Student: The target is a MarR family DNA-binding transcriptional regulator from Ferrimonas, possibly one domain of it: MALERHITRRWRELPQDAGMALSYGEYDYLQTLAELGSVRLSDLALEMRVSKPTASSMVKRLQAKGLLQRNACPEDGRASLLSLSESGRTLLNRDGETYARFVGELLAGLTEPEHQQLATLLQRMVQQSQSGQR

The starting minibinder is: SLEKVIIALFEKMIELLKKDPEEGERYARFLRAFFKEVLGEDEEAYKSLAKILKKIVEKAIKEYKENQ

Tutor: All the structures and outcomes we discuss are model-based predictions, with no experimental test behind them.

Student: The binder's Phe10, in helix 1, rests against the target's Met125. What does F10L do to the interaction?

Tutor: Nothing notable is predicted, and the starting design remains the running best. Leucine only grazes Met125, which suggests the ring's contact there contributes little.

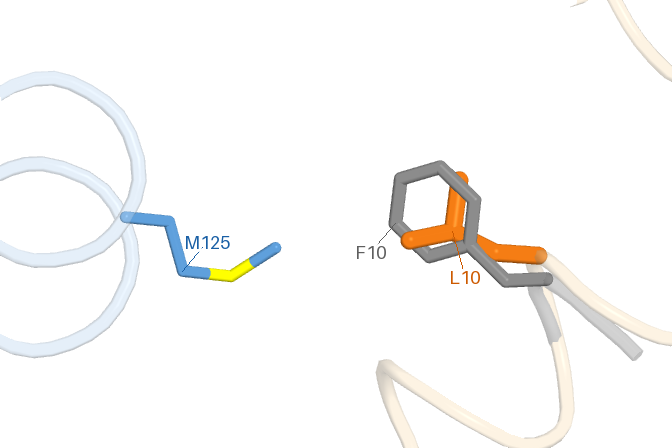
F10L beside the target's Met125, with the old side chain gray, the new one orange and target residues blue. Here and below, any dashes link polar atoms that lie close in one sampled model; the text goes by what most predictions agree on, which may be fewer bonds.

Student: In the binder's helix 2, Arg29 forms salt bridges with the target's Asp17 and Asp95 and touches its Tyr27, while Glu37 lies against its Val103. Is R29M/E37A an upgrade or a downgrade?

Tutor: A predicted upgrade, and the new running best. Met29 gives up the salt bridges but nestles among the target's Leu22, Ser23, Tyr24, Tyr27 and Tyr99. Ala37 makes only faint contact. Both edits remove charge near hydrophobic surface, which may help, but neither can be credited separately.

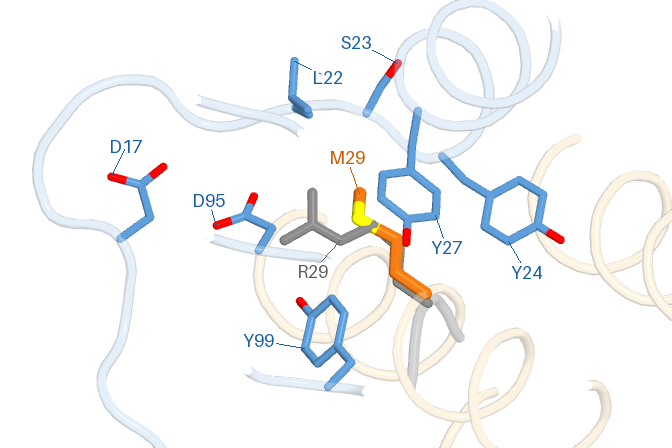
R29M with the target's Asp17, Leu22, Tyr24, Tyr27, Asp95 and Tyr99.

Student: The binder's Leu49, in helix 3, touches the target's Leu122 and Val126. With L49Y, would binding be poorer?

Tutor: No, it is predicted to be better, so Tyr49 joins the running best. Tyrosine keeps both contacts and hydrogen-bonds to the backbone of Leu122. The likely advantage is a ring that covers hydrophobic surface while its hydroxyl reaches a polar partner.

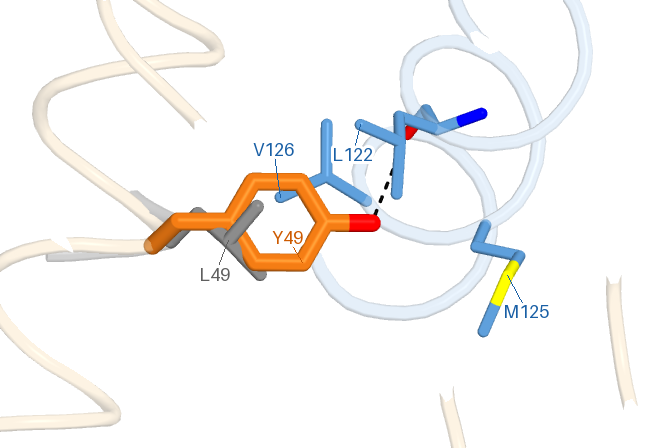
L49Y with the target's Leu122, Met125 and Val126.

Student: The binder's own Tyr27, in helix 2, leans on the target's Trp11. What does Y27F do?

Tutor: It greatly loosens the predicted interaction, leaving no reliable binding pose. Only the hydroxyl is removed, so that group seems important. It bonds to the target's Thr8 in the starting design, but not steadily in the running best, so the contacts don't fully explain the loss.

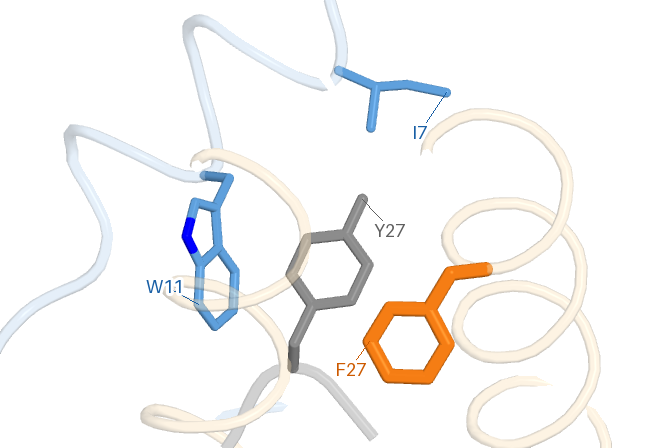
Y27F overlaid on the running best's pose, with the target's Ile7 and Trp11.

Student: Next door, the binder's Arg26 touches the target's Trp11 and Met20. Is R26A a step up or down?

Tutor: A step down in predicted binding, so Arg26 stays. Alanine still touches both residues, but probably covers less of them than arginine's long chain does.

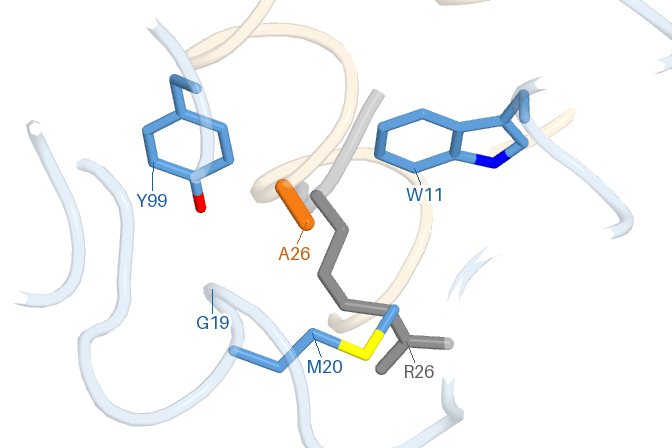
R26A with the target's Trp11, Gly19, Met20 and Tyr99.

Student: The binder's Tyr49 sits on the target's Leu122 and Val126, with that backbone hydrogen bond. Suppose it carries Y49R. Is it a poorer binder?

Tutor: Yes, a much poorer one by prediction, with no trustworthy pose. Arginine can donate hydrogen bonds too, but its charge probably suits this hydrophobic patch badly.

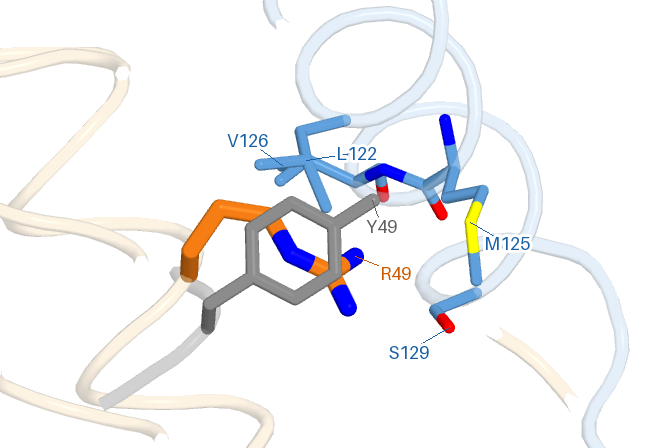
Y49R with the target's Leu122, Met125, Val126 and Ser129.

Student: And what does Y49I do in place of that same tyrosine?

Tutor: It loosens the modelled interaction, though less than arginine does. Isoleucine keeps the target's Val126 but loses both the packing and the hydrogen bond with Leu122. Since tyrosine also beats leucine, hydrophobicity alone seems to fall short of its reach and polar tip. Tyr49 stays.

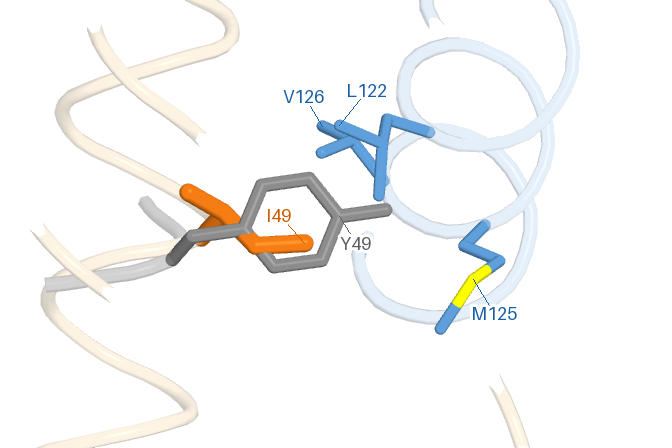
Y49I with the target's Leu122, Met125 and Val126.

Student: In helix 2, the binder's Tyr27 touches the target's Trp11, and its Phe34 touches the target's Val103, Leu107 and Leu118. Is Y27F/F34L an upgrade or a downgrade?

Tutor: A large predicted downgrade. Phe27 still meets Trp11, while the smaller Leu34 no longer reaches Leu118. Y27F is very damaging alone, so we can't tell what F34L contributes.

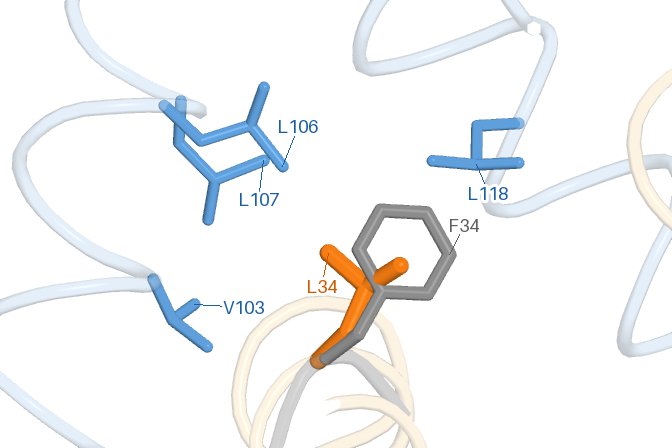
F34L with the target's Val103, Leu106, Leu107 and Leu118.

Student: The binder's Lys54, in helix 3, touches the target's Tyr24, forms a salt bridge with Asp28 and bonds to the backbone of Met48. Would Y27F/K54W, which also alters the ring on Trp11, make a poorer binder?

Tutor: Yes, far poorer in the prediction, and no dependable pose emerges. Tryptophan cannot form the salt bridge, but Y27F could account for this result by itself.

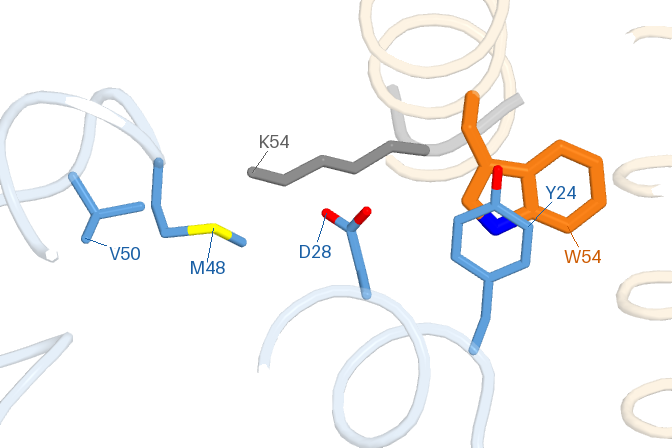
K54W overlaid on the running best's pose, with the target's Tyr24, Asp28, Met48 and Val50.

Student: The binder's Leu53, also in helix 3, lies against the target's Tyr24. How does L53H affect the interaction?

Tutor: It is predicted to loosen it sharply, even though histidine keeps the contact and adds a hydrogen bond to Tyr24. Perhaps a partly buried polar ring costs more than that bond repays. Elsewhere, the binder's Met29 and Val38 lose contact with the target's Tyr99 and Leu122, respectively.

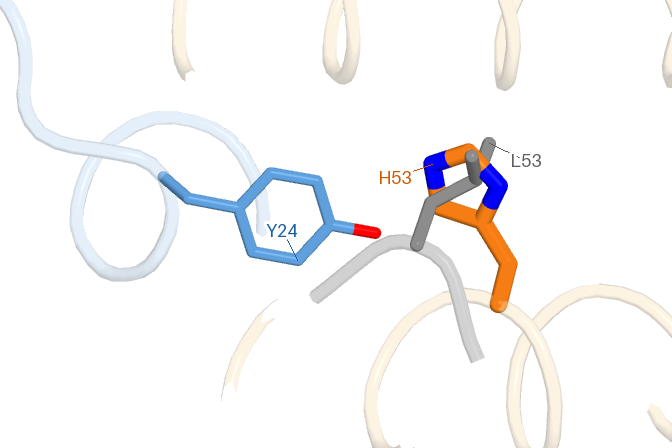
L53H beside the target's Tyr24.

Student: The binder's Met29 sits among the target's Tyr24, Tyr27 and Tyr99. Is M29F a gain or a loss?

Tutor: A loss in computed binding. Phenylalanine touches those tyrosines plus the target's Leu22 and Ser23, but the binder's Arg32, Ala50 and Leu53 lose their contacts with Tyr24. A rigid ring may fit less easily than flexible methionine, which stays.

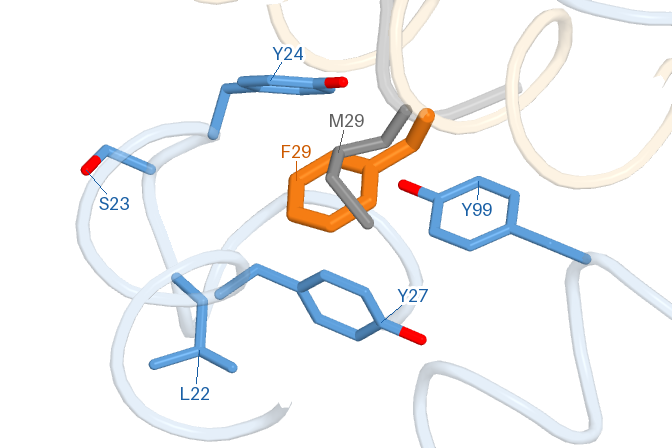
M29F with the target's Leu22, Ser23, Tyr24, Tyr27 and Tyr99.

Student: The binder's Leu39, late in helix 2, touches the target's Leu122. Suppose L39F is present. Does binding suffer?

Tutor: Yes, the prediction is much worse. Phenylalanine still touches Leu122, while the binder's Arg26 loses the target's Met20 and its Phe34 loses Leu107. The extra bulk may nudge the helix out of place.

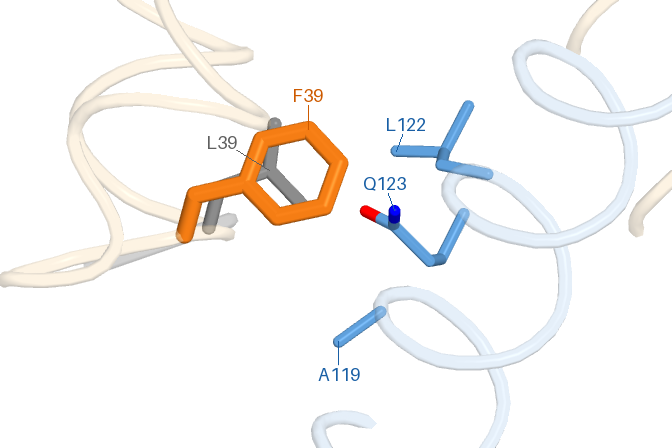
L39F with the target's Ala119, Leu122 and Gln123.

Student: What does F34W do, where the binder's phenylalanine meets the target's Val103, Leu107 and Leu118?

Tutor: It substantially weakens the modelled interaction. Tryptophan touches the same residues, so the contacts offer no clear explanation. Its larger ring may simply fit this hydrophobic site less well.

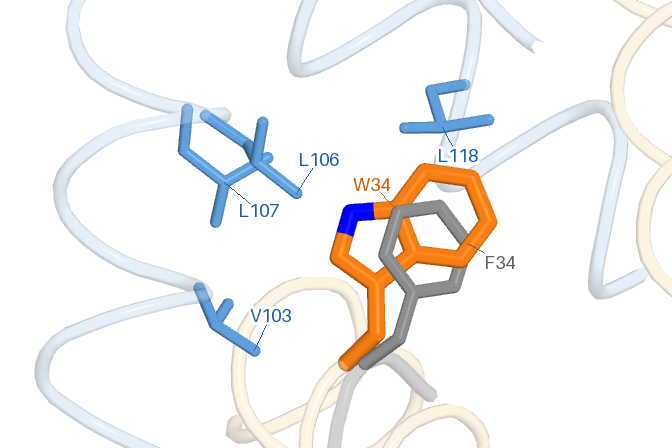
F34W with the target's Val103, Leu106, Leu107 and Leu118.

Student: In helix 3, the binder's Tyr46 has no lasting contact with the target, while Lys54 engages the target's Tyr24, Asp28 and Met48. Is Y46F/K54W an upgrade or a downgrade?

Tutor: A large downgrade, as predicted. Phe46 makes no lasting contact either. Trp54 lies against the target's Tyr24 and Gly25, without the salt bridge or backbone hydrogen bond. Losing those is a plausible cause, but K54W never appears alone, and Y46F could affect the binder's own fold.

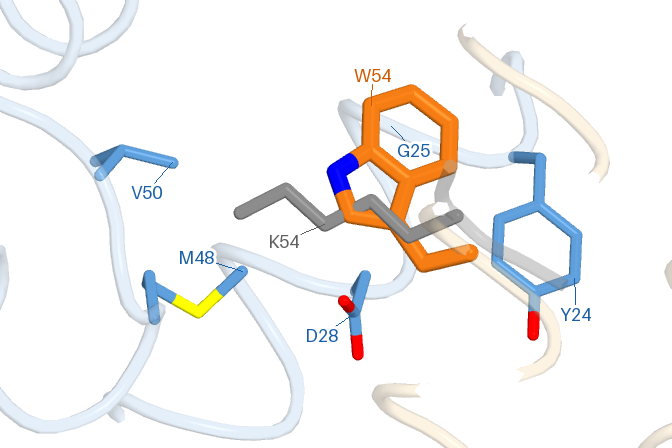
K54W with the target's Tyr24, Gly25, Asp28, Met48 and Val50.

Student: Back to the binder's Tyr27, against the target's Trp11. Would Y27I make a poorer binder?

Tutor: Yes, it is expected to be far poorer. Isoleucine still touches Trp11, but the binder's Arg32, Ala50 and Leu53 all let go of the target's Tyr24. With phenylalanine also faring badly, a hydrophobic contact alone appears insufficient here.

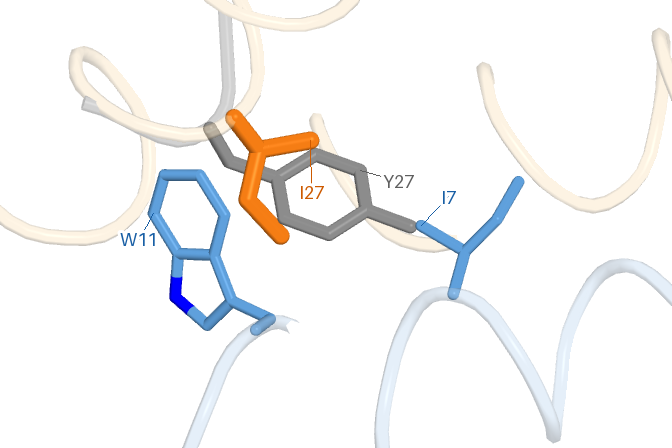
Y27I with the target's Ile7 and Trp11.

Student: The binder's Glu25, in helix 2, touches the target's Ser23 and hydrogen-bonds to the backbone of Tyr24. What does E25L do?

Tutor: It loosens the predicted interaction a great deal. Leucine rests on Tyr24 but cannot make that bond, and the binder's Arg32 and Ala50 lose their bonds to Tyr24 too. Glutamate probably anchors this region by satisfying an exposed backbone NH.

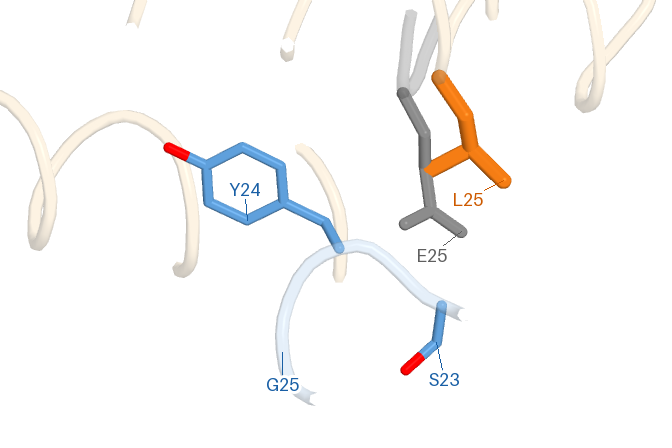
E25L with the target's Ser23, Tyr24 and Gly25.

Student: The binder's Phe30, in helix 2, contacts the target's Ile7, Trp11, Phe102, Val103 and Leu106. Is F30Y an upgrade or a downgrade?

Tutor: A predicted upgrade, and it becomes the running best. Tyrosine keeps Trp11 and Phe102 but trades the others for the target's Leu14, Pro15, Thr98 and Tyr99. No hydrogen bond from its hydroxyl appears, so the gain may come from the ring settling differently. Helix 1 also adjusts, with the binder's Leu2 meeting the target's Leu3 and Glu4.

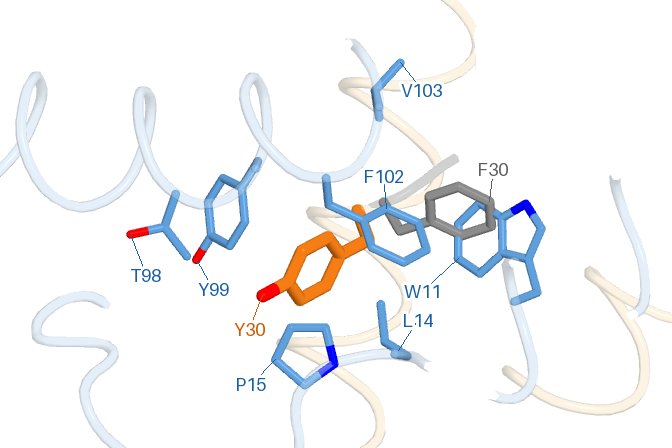
F30Y with the target's Trp11, Leu14, Pro15, Thr98, Tyr99 and Phe102.

Student: With Tyr30 beside it, the binder's Met29 touches the target's Ser23, Tyr24, Tyr27 and Tyr99. Would M29F make this version a poorer binder?

Tutor: Yes, predicted binding is poorer. Phenylalanine keeps the tyrosines but loses Ser23. Methionine wins in both settings, consistent with this site preferring a flexible chain.

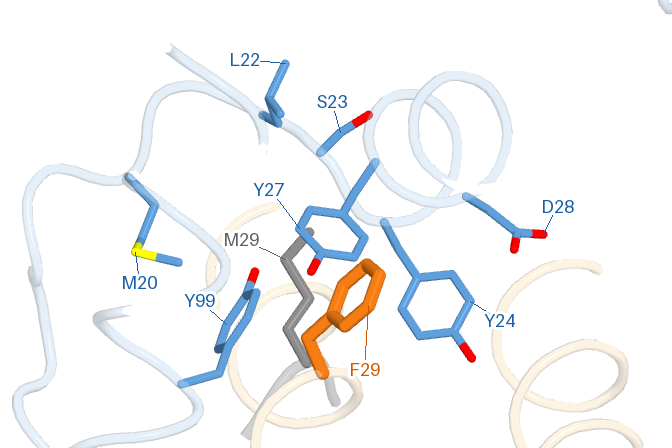
M29F with the target's Ser23, Tyr24, Tyr27 and Tyr99.

Student: Which design is best overall?

Tutor: The one carrying R29M/F30Y/E37A/L49Y, which is predicted to bind far better than the start and has a confidently modelled interface: SLEKVIIALFEKMIELLKKDPEEGERYAMYLRAFFKAVLGEDEEAYKSYAKILKKIVEKAIKEYKENQ

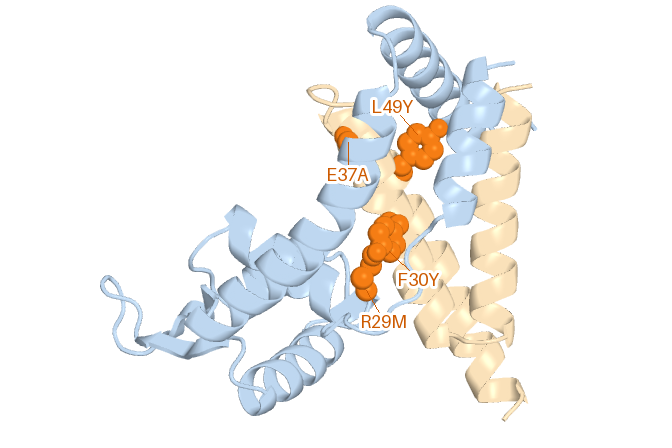
The whole final complex, with the target pale blue, the binder pale orange and side chains that differ from the start as orange spheres.

Student: So what does this target want from a binder?

Tutor: The predictions favor a well-fitted, largely hydrophobic face on helix 2, supported by helix 3. On the binder, that means Tyr27 and Tyr30 against the target's Trp11, with Arg26 covering its Met20, and flexible Met29 among its tyrosines. The binder's Phe34, Val38 and Leu39 cover the target's leucine-rich surface, and Tyr49 both packs against and hydrogen-bonds to the target around Leu122. The binder's Phe10 seems to matter little.

Around the target's Tyr24, they favor the binder's Glu25 for the backbone bond, nonpolar Leu53, and probably Lys54 for the salt bridge to the target's Asp28.

They disfavor larger rings at binder positions 34 and 39, phenylalanine at 29, arginine or isoleucine at 49, histidine at 53, and removing the polar group at 25 or 27. An extra contact or hydrogen bond appears to pay only when the rest of the interface still fits.